Student: The target is an SH3 domain-containing protein from Micromonosporaceae.

Target sequence: MLATAGALALSASPAQAAPACPATDSGFLIGASQAGAEGVNTGTLTGTTDGGQYHVTCHYRGRHWVAPTGGSLTYVGDCYWNKEWYLIGGWTGRRNLSCP

Starting minibinder: SAKELIKKAMKLPSREENIEEIEKALKEGASYSAEEVTKAGEELMREAGKSKEQQRRVLRVVFILIAKLFDKGILSQDDIEEILNKVMEALNAQ

Backbone model:
């Protein structure tokens, strides 16, 4: 009894599509040029630019919070950034951060 | 509890080690509400007292935890705003 057509369709394919963009993205203040400062940005997916099977660009809109030691919490509102995936290399970090 | 996780993670000196400890707990099924994170942060800030080093460690780990919970869909950006406002109120009350 051979019901292998479905199994072959379920086998890994060399033409794998780019992954779906995550619904959220977060990152931390890196390289803390302000000693002792802690920060986080959080965003939600606003769109996807489809580059076919080799590339996807995920667009995020979010907020940025910074807490310096001994200081007040600072809020930076609507920030925008990208996160990309490439077939070679995989996911990038946050790119093109813009906080108008 | 959120308090025990944050306290355990903040004993480690580097951000990378703090992240690893938080990720391990969340991968093992830990999950916390905004209220649980807030209460934990407030309690740990009170325990830190006037120690700048301890205050900084609490903040670092709280930021890591809320970012990870946000990425898991558990916390909203409004939850994060409320958590941070309350934790900073506790810090500034020291």

Tutor: Every structure and effect discussed here comes from computational prediction, not measurement.

Student: Rate the binder edit Arg60Leu as positive, negative, or null for affinity.

Tutor: Strongly negative, by prediction. Arg60, on binder helix 4, forms a salt bridge with the target's Glu38. Leucine cannot pair with that charge, which probably explains why the mutant has no reliable placement on the target. The starting design remains the current lead.

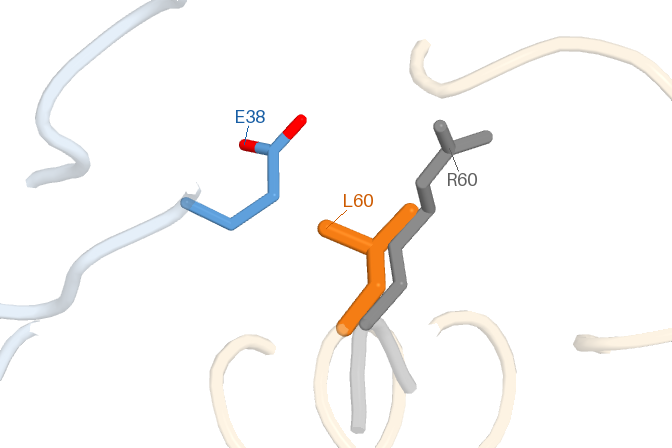
Arg60Leu beside target Glu38, with the old side chain gray, the new one orange and target residues blue. The close-ups each come from a single predicted structure, whose polar contacts are dashed; only those that persist from model to model count as bonds in the text.

Student: Is the Gln77Lys, Asp78Ala mutant an improvement over the current lead?

Tutor: No, it's a large predicted step backward, with no dependable binding mode. On helix 5, Gln77 hydrogen-bonds to the backbone of target Thr42, and Asp78 pairs with target Arg63. Removing an acid while adding positive charge beside that arginine is plausibly unfavorable.

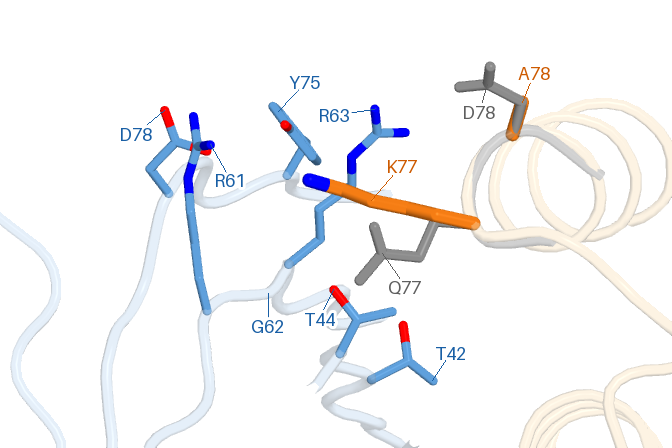
Gln77Lys and Asp78Ala, overlaid on the earlier pose near target Thr42 and Arg63.

Student: What do Arg56Tyr and Phe70Met do to affinity?

Tutor: They are expected to lower it sharply. Arg56 rests against target Gly36 and Thr69, while Phe70 covers target Thr24, Thr42 and Gly43. The mutant's position is uncertain, and either edit could be responsible.

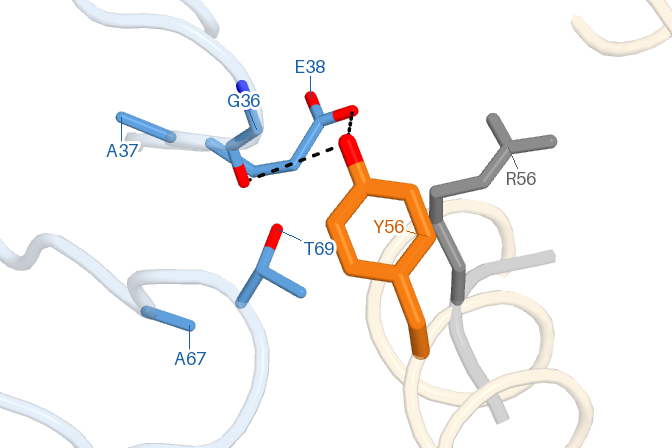
Arg56Tyr near target Gly36, Glu38 and Thr69.

Student: I need a binder at least as good as the current lead. Does Arg15Lys with Gln77Pro and Asn85Glu clear that bar?

Tutor: No, it is predicted to fall short, and its contacts are unresolved. Arg15 pairs with target Glu38, while Asn85 only grazes target Leu73. Lysine has less reach than arginine, and proline cannot donate Gln77's hydrogen bond, so both may contribute.

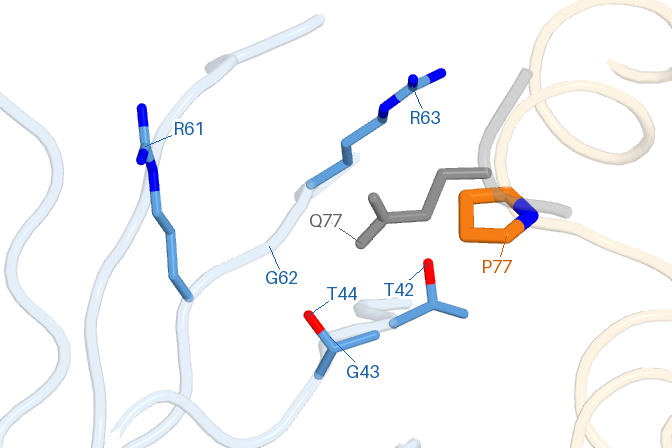
Gln77Pro near target Thr42 and Arg63.

Student: Would Leu59Gln, Glu81Phe and Leu84Ile together count as affinity-maturing?

Tutor: No, they badly erode predicted affinity, leaving no clear docking. Leu59 hardly reaches the target, but Glu81 pairs with target Arg63, and Leu84 lies against target Trp65 and Leu73. Losing the charge pair is one possible cause.

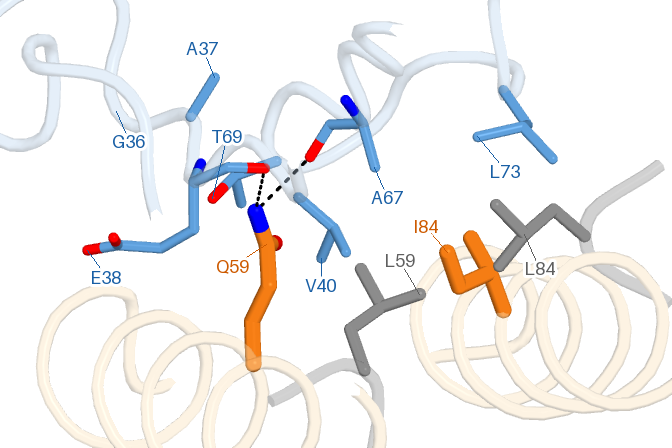
Leu59Gln and Leu84Ile near target Glu38, Ala67 and Leu73.

Student: True or false: Phe70Met, Asp71Tyr and Gln77Arg would cost some binding.

Tutor: True, much of the predicted binding is lost, along with any settled pose. Asp71 hydrogen-bonds to target Thr24 and Ser26, where tyrosine may be too bulky. The mutant also gives up Phe70's ring and adds positive charge where the binder faces target Arg63.

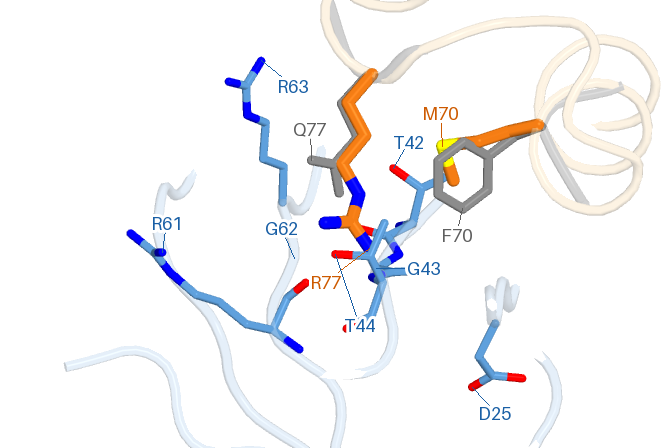
Gln77Arg and Phe70Met, overlaid on the earlier pose near target Thr42, Gly43 and Arg63.

Student: How would you rate Glu81Asp: positive, negative, or null?

Tutor: Positive, the predictions say. Aspartate keeps the salt bridge to target Arg63 and the contact with target Trp65, and now also nestles against that arginine. The shorter acid seems to fit more snugly, although Arg56 loses touch with target Thr69, and Met88 with target Ala67. This mutant becomes the current lead.

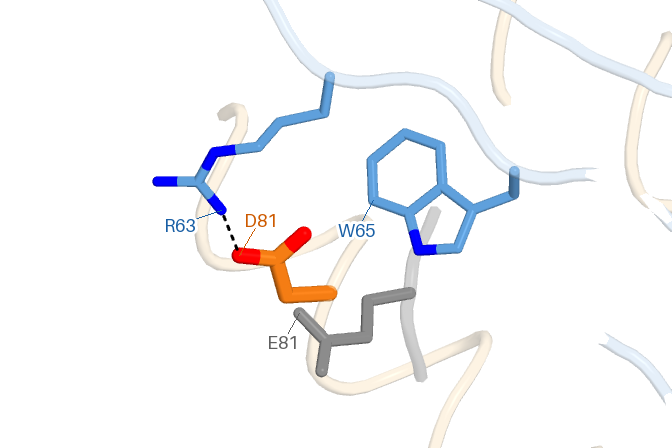
Glu81Asp beside target Arg63 and Trp65.

Student: Is Leu84Gln an improvement over that lead?

Tutor: No, it's a big step backward in modelled binding. Leu84 leans on target Trp65, whereas the glutamine mutant cannot be placed reliably. A polar amide probably suits that aromatic surface poorly.

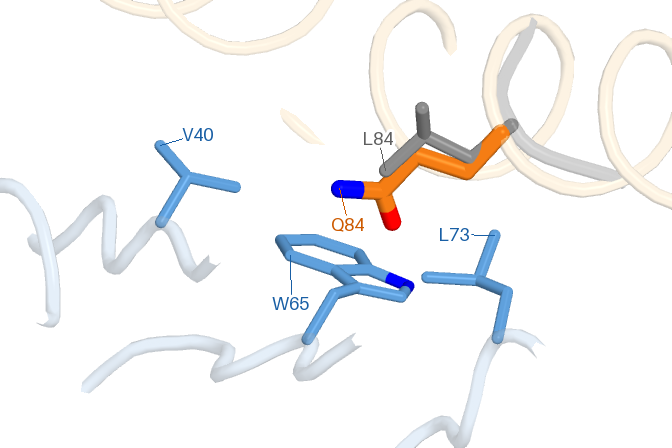
Leu84Gln, overlaid on the earlier pose near target Val40, Trp65 and Leu73.

Student: What happens to affinity with Arg60Pro, Phe63Leu and Asp81Ala?

Tutor: It is predicted to plunge, and no convincing complex emerges. The edits remove charged partners of target Glu38 and Arg63, plus the ring lying across target Glu38, Gly39, Val40 and Leu73. Proline may also distort helix 4.

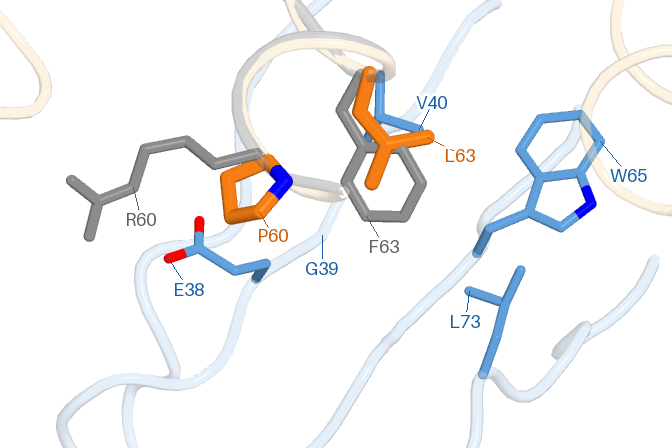
Phe63Leu and Arg60Pro, overlaid on the earlier pose near target Glu38, Gly39 and Val40.

Student: Does Ile66Val with Leu84Lys at least match the current lead?

Tutor: No, it falls far short in the predictions. Ile66 only brushes target Val40, and valine makes no lasting contact. Lys84 still meets target Trp65 and adds target Tyr75, so contacts alone don't explain the drop. Partly burying a charge might.

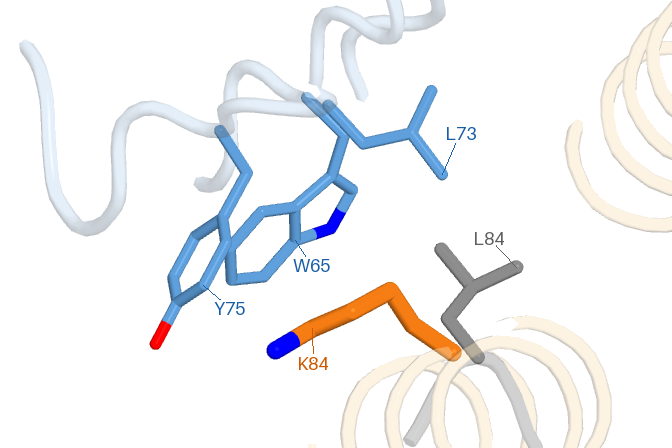
Leu84Lys beside target Trp65, Leu73 and Tyr75.

Student: Would Arg15Gln, Arg56Met and Leu84Phe mature affinity?

Tutor: No, computed affinity erodes severely, and the binding geometry becomes uncertain. In the current lead, both arginines form salt bridges with target Glu38, which neutral replacements cannot do. Phenylalanine might also crowd target Trp65.

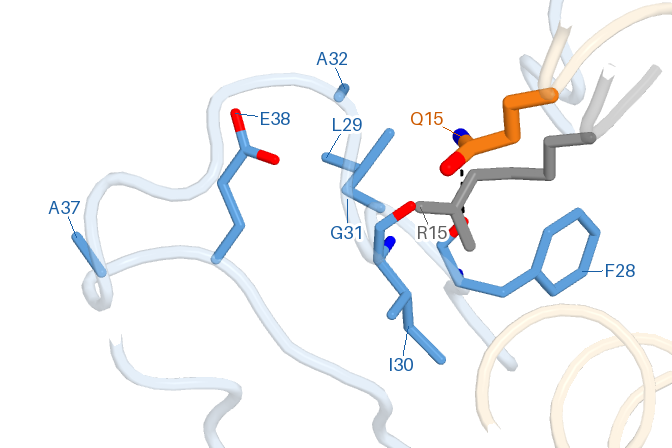
Arg15Gln near target Phe28 and Glu38.

Student: True or false: Asn18Gln with Met88Asp would cost binding.

Tutor: False; predicted binding improves. Position 18 has no stable target contact before or after. Met88 sits against target Ser72 and Leu73, while Asp88 still touches that leucine and hydrogen-bonds to its backbone. The binder's Asn92 also gains a hydrogen bond to target Ser72. These bonds may secure the end of helix 5, though neither edit is isolated. Both join the current lead.

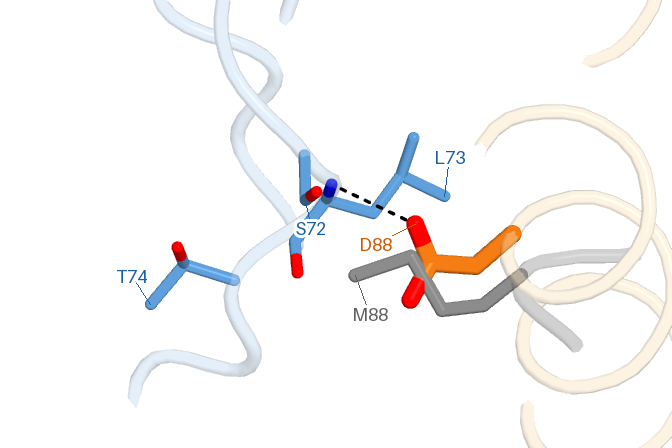
Met88Asp beside target Ser72, Leu73 and Thr74.

Student: Rate Arg60Glu with Asp78Ser: positive, negative, or null?

Tutor: Heavily negative, as modelled, with no trustworthy pose. Arg60 can no longer pair with target Glu38, nor Asp78 with target Arg63, once replaced, and the new glutamate probably repels the target's acid.

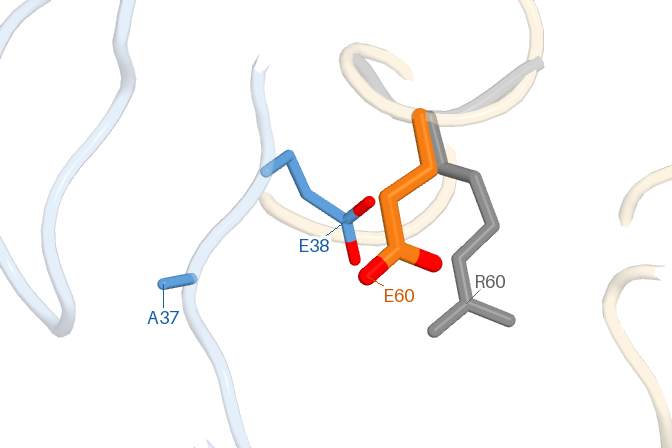
Arg60Glu, overlaid on the earlier pose near target Ala37 and Glu38.

Student: Does Phe70Arg with Asp81Ser improve on the current lead?

Tutor: No, it's a major predicted setback, with the new contacts undetermined. Phe70 covers the target's threonine-rich patch around Gly43, which may prefer a flat ring to a charge. Serine also cannot reproduce Asp81's salt bridge to target Arg63, and may miss its hydrogen bond to target Trp65.

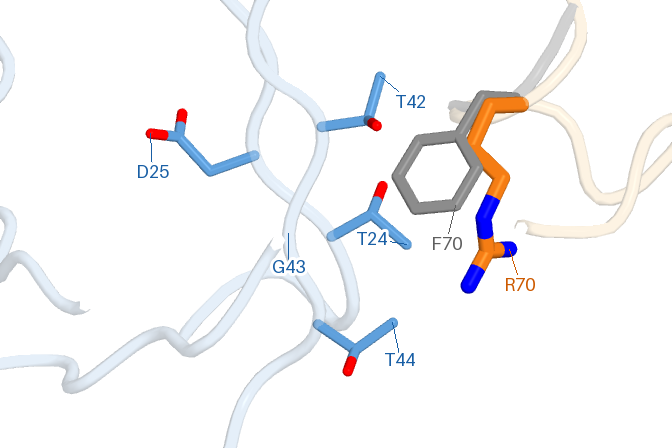
Phe70Arg, overlaid on the earlier pose near target Thr24, Thr42, Gly43 and Thr44.

Student: What does Asp88Trp do to affinity?

Tutor: It lowers the predicted affinity. Tryptophan touches target Ser72 and Leu73 but lacks aspartate's backbone hydrogen bond. The binder's Asn92 loses its bond too, and its Leu59 and Leu84 come away from target Leu73. Bulk appears a poor substitute for polar anchoring here.

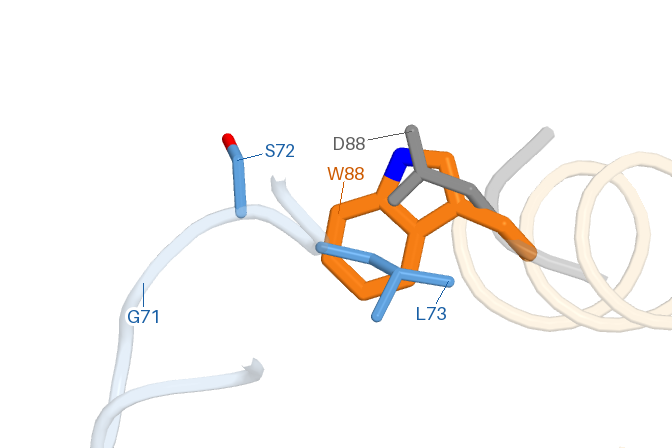
Asp88Trp beside target Gly71, Ser72 and Leu73.

Student: I need to match or beat the current lead. Do Gln77Glu, Asp81Glu and Asp88Ile manage that?

Tutor: No, they are predicted to miss by a wide margin. Glu77 gains a salt bridge to target Arg63 but loses hydrogen bonding to target Thr42. Glu81 keeps its salt bridge without the hydrogen bond to target Trp65. Ile88 meets target Ala67 and Ser72, and the bonds to target Leu73 and Ser72 disappear. The added contacts apparently cannot repay those losses.

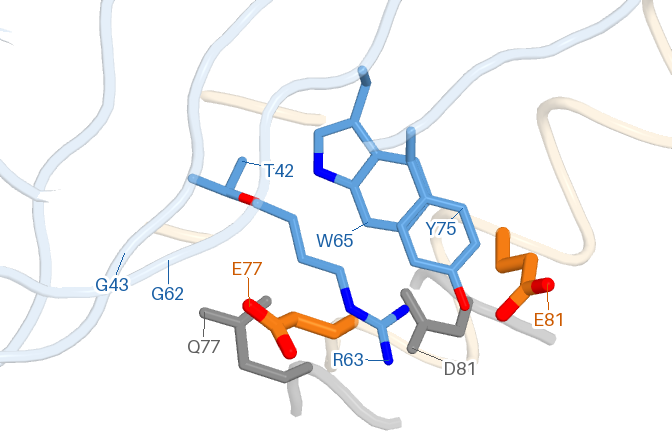
Gln77Glu and Asp81Glu near target Thr42, Arg63 and Trp65.

Student: Would Lys7Glu, Leu59Phe and Gln77Glu be affinity-maturing?

Tutor: Yes, they mature the predicted affinity, and all three are carried forward. Position 7 has no persistent target contact either way. Phe59 keeps leucine's contact with target Leu73 and adds target Ala67, while the binder's Phe63 gains target Trp65 and Ala67. Glu77 still hydrogen-bonds to target Thr42, though no longer to its backbone, and Asp71 loses its bond to target Thr24. Fuller aromatic packing may explain the gain, but no single edit can be credited.

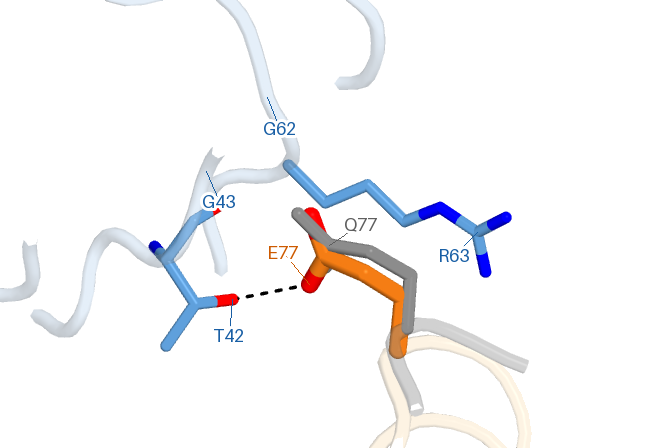
Gln77Glu beside target Thr42 and Arg63.

Student: True or false: Ile74Glu with Asp88Met would cost binding.

Tutor: True, binding is expected to weaken, so the current lead stays. Loop position 74 makes no regular target contact in either form. Met88 touches target Leu73 without bonding to its backbone, Asn92 releases target Ser72, and Phe63 loses target Phe28 and Trp65. Gains elsewhere, including a salt bridge from Glu77 to target Arg63, seem insufficient.

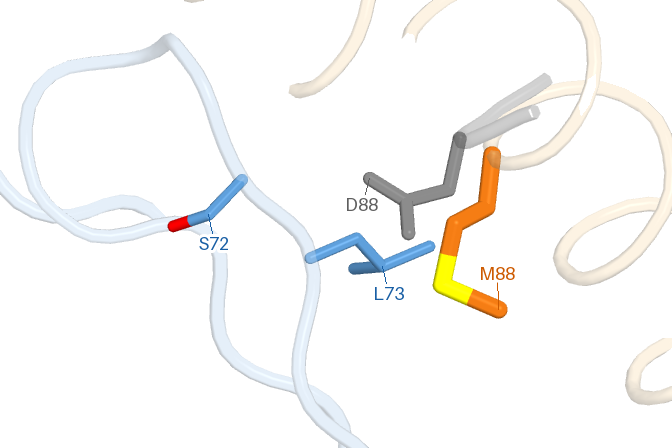
Asp88Met beside target Ser72 and Leu73.

Student: Which design is best overall?

Tutor: The one carrying Lys7Glu, Asn18Gln, Leu59Phe, Gln77Glu, Glu81Asp and Met88Asp. It is predicted to bind far better than the start, with a confidently modelled interface.

Final sequence: SAKELIEKAMKLPSREEQIEEIEKALKEGASYSAEEVTKAGEELMREAGKSKEQQRRVFRVVFILIAKLFDKGILSEDDIDEILNKVDEALNAQ

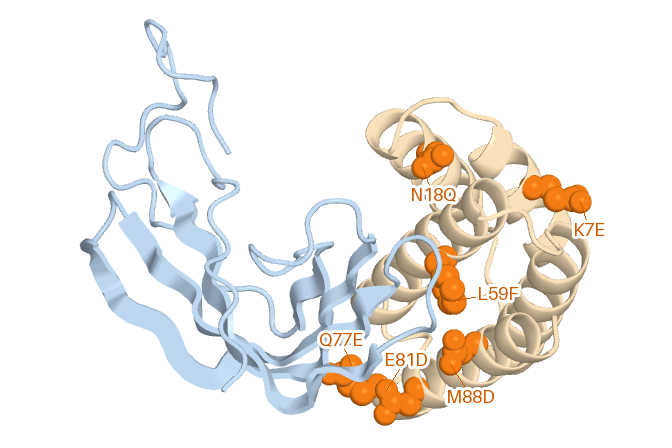
The final complex, with the target pale blue, the binder pale orange and side chains that differ from the start as orange spheres.

Student: What does this target want from a binder?

Tutor: The predictions favor nonpolar packing flanked by complementary charges. Binder arginines 15, 56 and 60 face target Glu38, while acids at 78 and 81 face target Arg63, with aspartate preferred to glutamate at 81.

Binder phenylalanines 59, 63 and 70 cover the target's strands and its Leu73, and binder Leu84 meets target Trp65. Binder Ile19, Ile64 and Ala67 surround target Phe28, though no mutant tests them. At the edges, binder Asp71 and Glu77 hydrogen-bond to target Ser26 and Thr42, and binder Asp88 and Asn92 to the target's Leu73 backbone and Ser72.

Single edits argue against trading the charge at 60 for leucine, putting a polar side chain at 84, or adding bulk at 88. Combined edits suggest, less firmly, avoiding positive charge at 77 and keeping the rings at 63 and 70.